# Nanobody substitutions against a Haloferacales winged helix-turn-helix domain

The target was a winged helix-turn-helix domain from Haloferacales.

Target sequence: MYNPTNRSLGPLSGDAYEILLTAIEPSEGIAPEKALGNLREEGFSDGDAEFAIERLLLRGYLYEVDGELFITERAGSSSE

Starting nanobody (VHH), numbered sequentially: EVQLVESGGGLVQAGGSLRLSCVASGITVELHPLAWYRQPPGNERDWVATISPDNTYYADSVKGRFTVSRDNAKNTLYLQMNSLEPEDTATYYCWDENSEIWGQGTLVTVSS

All structures and effects described here came from computational prediction, and binding was never measured.

## The three CDR loops

Each mutant was built on and compared with the working design, initially the starting nanobody. The first carried D54S in CDR2, where Asp54 had no assignable contacts because the starting complex could not be modelled reliably. The substitution was expected to reduce affinity. The mutant's placement was equally uncertain, leaving the effect unexplained.

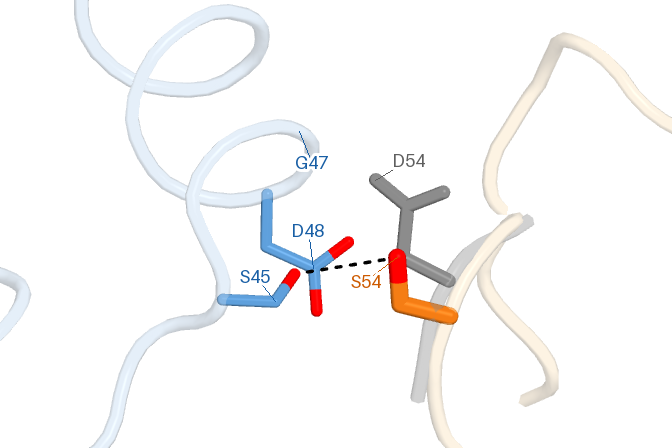
The D54S site with target Ser45, Gly47 and Asp48, showing the old side chain in gray, the new one in orange and target residues in blue. These views use one predicted model apiece and draw its polar contacts as dashes; the text goes by what most predictions agree on, which may be fewer bonds.

E97Y exchanged a CDR3 glutamate, also without known partners, for an aromatic residue. Affinity was expected to fall, and no dependable binding mode emerged.

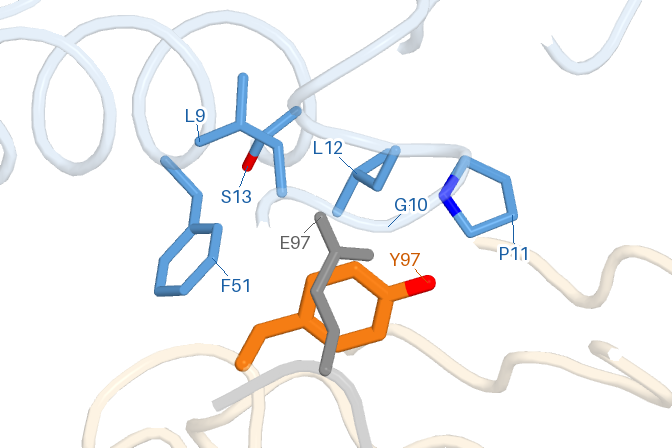
E97Y with target residues Leu9 to Ser13 and Phe51.

In CDR1, P33L replaced a proline whose contacts were likewise undefined. This was expected to reduce affinity. A larger aliphatic side chain did not settle the nanobody on the target.

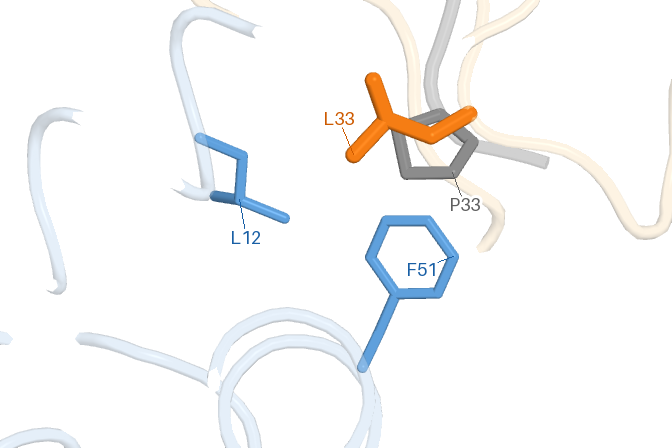
P33L with target Leu12 and Phe51.

T50D introduced a negative charge at Thr50 of CDR2, which had no established partner. Lower affinity was predicted, and the complex remained too uncertain to suggest a cause.

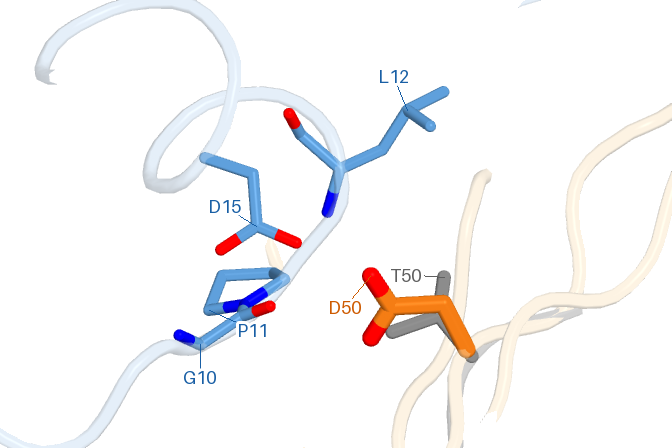
T50D with target Gly10, Pro11, Leu12 and Asp15, the old binder superimposed on the new pose.

E100H removed an acidic CDR3 side chain whose surroundings were still unresolved. The mutant was expected to bind less tightly, and its orientation stayed ambiguous.

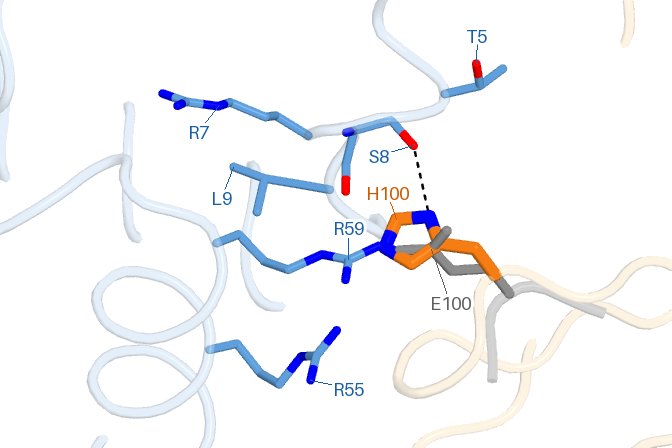
E100H with target residues including Thr5, Leu9, Arg55 and Arg59.

## CDR1 and CDR2 near target Leu12 and Asp48

P33Y put tyrosine in place of the unplaced CDR1 proline. It was expected to enhance affinity greatly, and this mutant became the working design. The complex was now well defined, with Tyr33 lying against target Leu12, Asp48 and Phe51 and hydrogen bonding to Asp48 and the Gly47 backbone. Tyrosine probably suited this mixed surface because it offered both a broad ring for the nonpolar residues and a polar tip, neither of which leucine had.

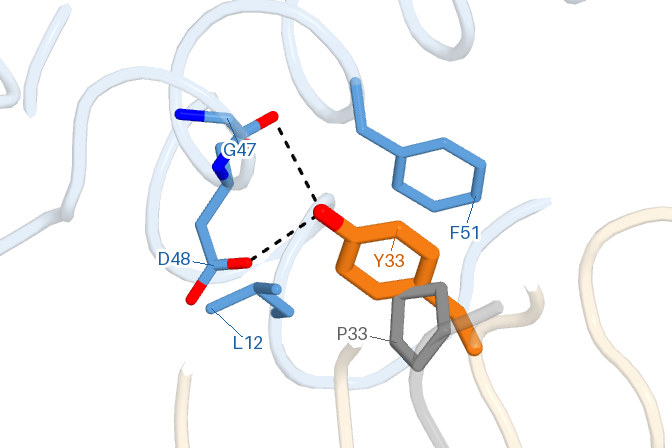
P33Y with target Leu12, Gly47, Asp48 and Phe51.

S52R+Y57F altered two CDR2 residues that each hydrogen bonded to target Asp48; Tyr57 also rested on Leu12. A large loss of affinity was expected. The nanobody no longer had a reliable placement. Arginine may have been too bulky for the serine's site despite its complementary charge, and phenylalanine lacked the tyrosine hydroxyl, but their effects could not be separated.

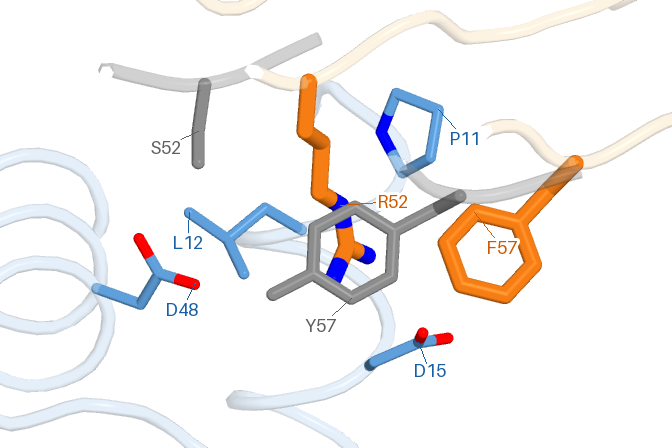
S52R+Y57F with target Pro11, Leu12, Asp15 and Asp48.

T50Y enlarged a threonine that only grazed target Pro11. The substitution was expected to enhance affinity and was carried forward. The nanobody shifted on the target, and Tyr50 lay against both Pro11 and Leu12. The ring probably covered nonpolar surface that the short threonine could not reach, and for which the earlier aspartate would have been poorly suited.

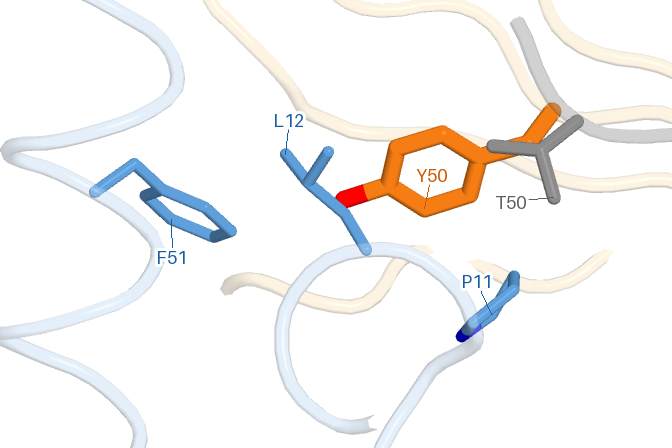
T50Y with target Pro11, Leu12 and Phe51.

Y33P+S52D restored the original proline and acidified position 52. Tyr33 had contacted target Leu12, Gly47, Asp48 and Phe51, and Ser52 had hydrogen bonded to Asp48. The pair was expected to reduce affinity sharply. The defined binding mode disappeared, plausibly through loss of the ring, repulsion between binder Asp52 and target Asp48, or both.

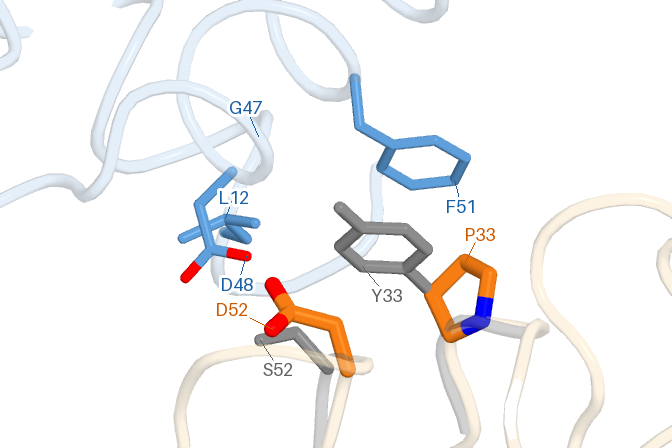
Y33P+S52D with target Leu12, Gly47, Asp48 and Phe51, the mutant superimposed on the earlier design's pose.

Y33W substituted a larger aromatic residue for the same tyrosine, with its nonpolar contacts and its bonds to target Gly47 and Asp48. Affinity was expected to stay about the same, and tyrosine was retained. Trp33 still met Phe51 and hydrogen bonded to Asp48, but no longer engaged Leu12 or Gly47. A large ring bearing a hydrogen bond donor thus appeared to be sufficient here.

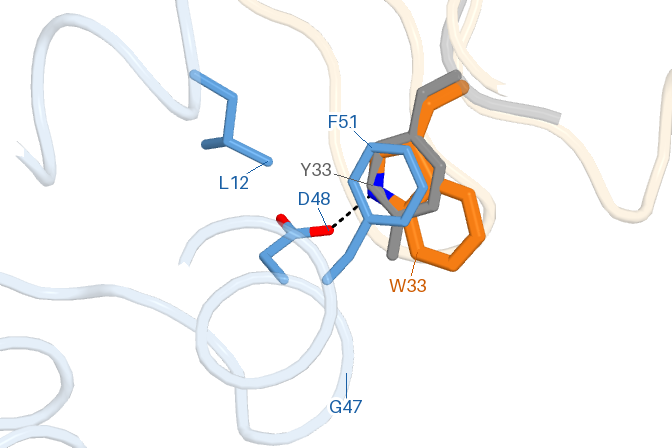
Y33W with target Leu12, Gly47, Asp48 and Phe51.

N55S+Y57L shortened two CDR2 side chains, both hydrogen bonded to target Asp48, with Tyr57 also touching Leu12. Together they were expected to enhance affinity, and both entered the working design. Ser55 preserved the bond to Asp48, while Leu57 kept the Leu12 contact but had no polar group to offer. Smaller residues may have fitted more easily, although neither substitution could be credited alone. The Tyr57 hydroxyl seemed dispensable in this setting, which cast some suspicion on arginine in the earlier S52R+Y57F mutant.

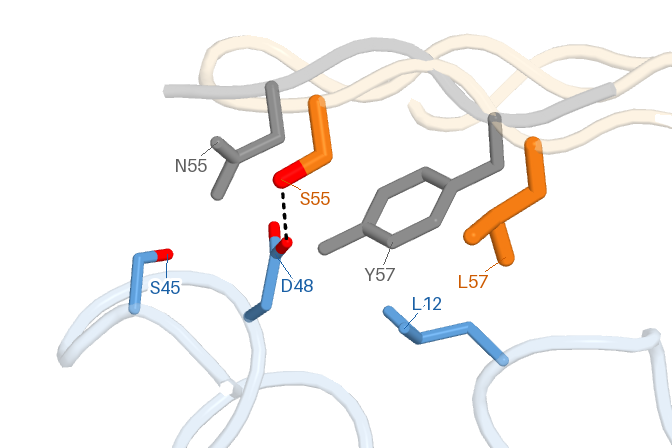
N55S+Y57L with target Leu12, Ser45 and Asp48.

## CDR3 near target Gly10, Phe51 and Arg59

W95R replaced a tryptophan that lay over target Gly10. This was expected to reduce affinity substantially. Arg95 came close to the similarly charged target Arg59. Binder Glu97 lost its hydrogen bonds to Ser13 and the Gly10 backbone, and Leu57 lost contact with Leu12, although the Asn98 backbone gained a bond to target Arg55. Repulsion and the removal of a flat ring from the exposed glycine backbone probably unsettled the wider interface.

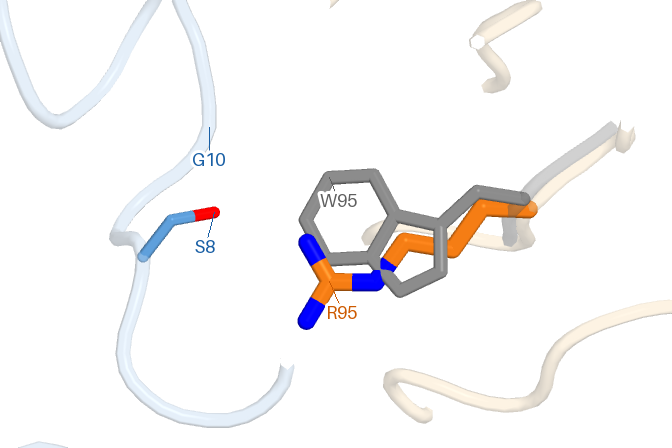
W95R with target Ser8 and Gly10.

N98D converted an asparagine resting against target Phe51 into its acidic counterpart. The expected effect was weaker binding. Asp98 still touched Phe51, and binder Leu57 gained contact with Pro11, so the contacts did not explain the decline. A charge beside the aromatic ring may have been costly to shield from water.

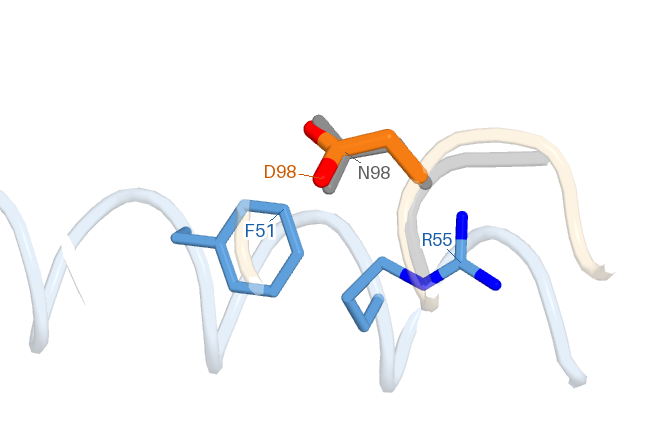
N98D with target Phe51 and Arg55.

## The CDR1 contact with target Phe51 and the CDR2 edge

Y33A+S55T truncated the tyrosine spanning target Leu12, Gly47, Asp48 and Phe51, and added a methyl group to the serine bonded to Asp48. Affinity was expected to drop steeply. Ala33 reached only Phe51, whereas Thr55 maintained the Asp48 bond and Leu57 gained contact with Pro11. The missing ring and hydroxyl were the likelier cause, though a contribution from threonine could not be excluded.

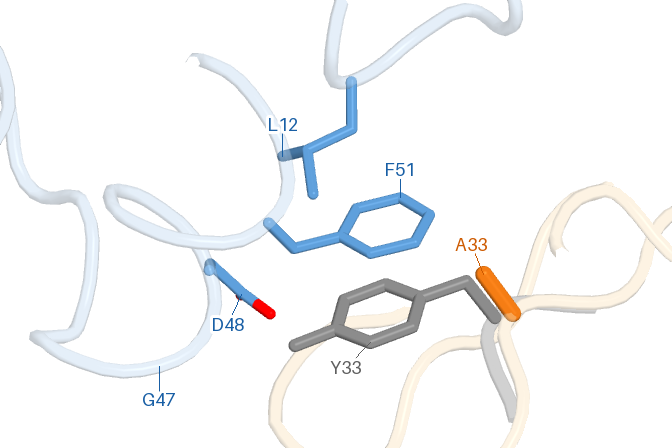
The Y33A substitution with target Leu12, Gly47, Asp48 and Phe51.

Y33V placed a branched aliphatic residue at the same site, where tyrosine made both nonpolar and polar contacts. It was expected to reduce affinity greatly. Val33 touched target Leu12 and Phe51 but could not hydrogen bond to Gly47 or Asp48; the nanobody moved, and Leu57 parted from Leu12. In line with the leucine and tryptophan mutants, this suggested that hydrophobicity alone was not enough at position 33.

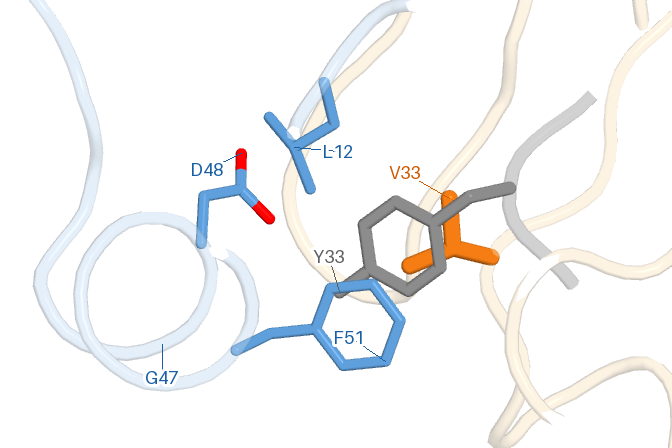
Y33V with target Leu12, Gly47, Asp48 and Phe51.

T56I changed a CDR2 threonine that had no persistent contact with the target. Essentially no change in affinity was expected, and the substitution was not kept. Ile56 also stayed clear of the target, which probably explained the neutral result.

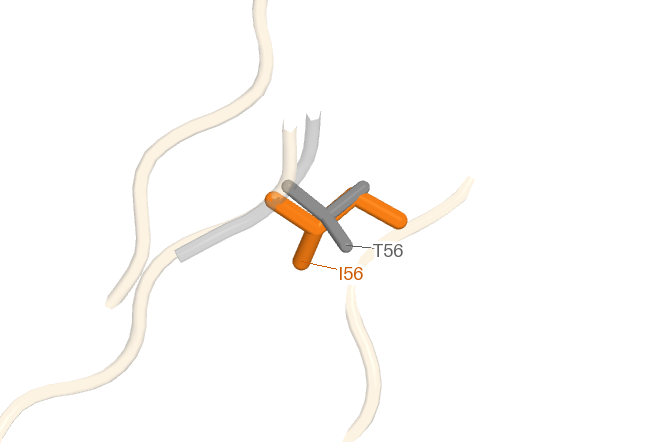
The T56I site, with no target residue near enough to be drawn.

## The final interface

The best design carried P33Y+T50Y+N55S+Y57L. It formed a confidently modelled complex and was expected to bind far more tightly than the starting nanobody.

Final sequence: EVQLVESGGGLVQAGGSLRLSCVASGITVELHYLAWYRQPPGNERDWVAYISPDSTLYADSVKGRFTVSRDNAKNTLYLQMNSLEPEDTATYYCWDENSEIWGQGTLVTVSS

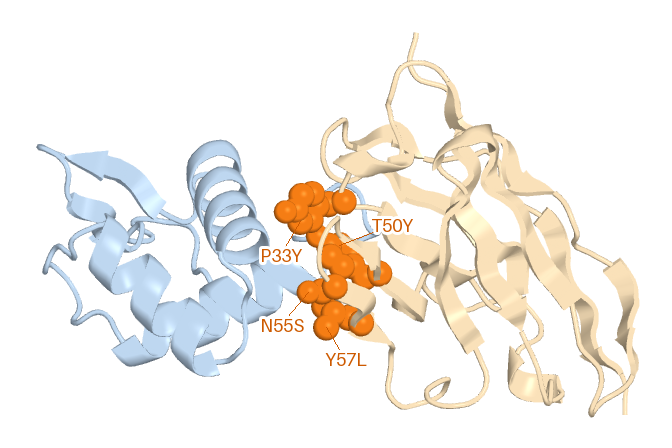
The final complex, with the target in pale blue, the binder in pale orange and side chains that differ from the start as orange spheres.

The predictions favored a large aromatic hydrogen bond donor, tyrosine or tryptophan, at binder position 33, bridging target Phe51 and Asp48. The nonpolar patch at target Pro11 and Leu12 suited binder Tyr50 and Leu57, alongside framework Trp47. Target Asp48 accepted bonds from the small polar residues Ser52 and Ser55. Binder Asp54 bonded to Ser45 but sat near the like charge of Asp48, and was not varied once the complex was defined.

In CDR3, the models favored Trp95 over target Gly10 and neutral Asn98 against Phe51. Binder Glu97 bonded to Gly10, Ser13 and Arg55, while Glu100 formed salt bridges with Arg55 and Arg59. Both glutamates appeared worth preserving, although they were substituted only before a reliable complex emerged.

The predictions argued against proline or aliphatic residues at position 33, a positive charge at 95, and aspartate at 50 or 98. Charged residues at 52 also looked unfavorable, but were tested only alongside other substitutions.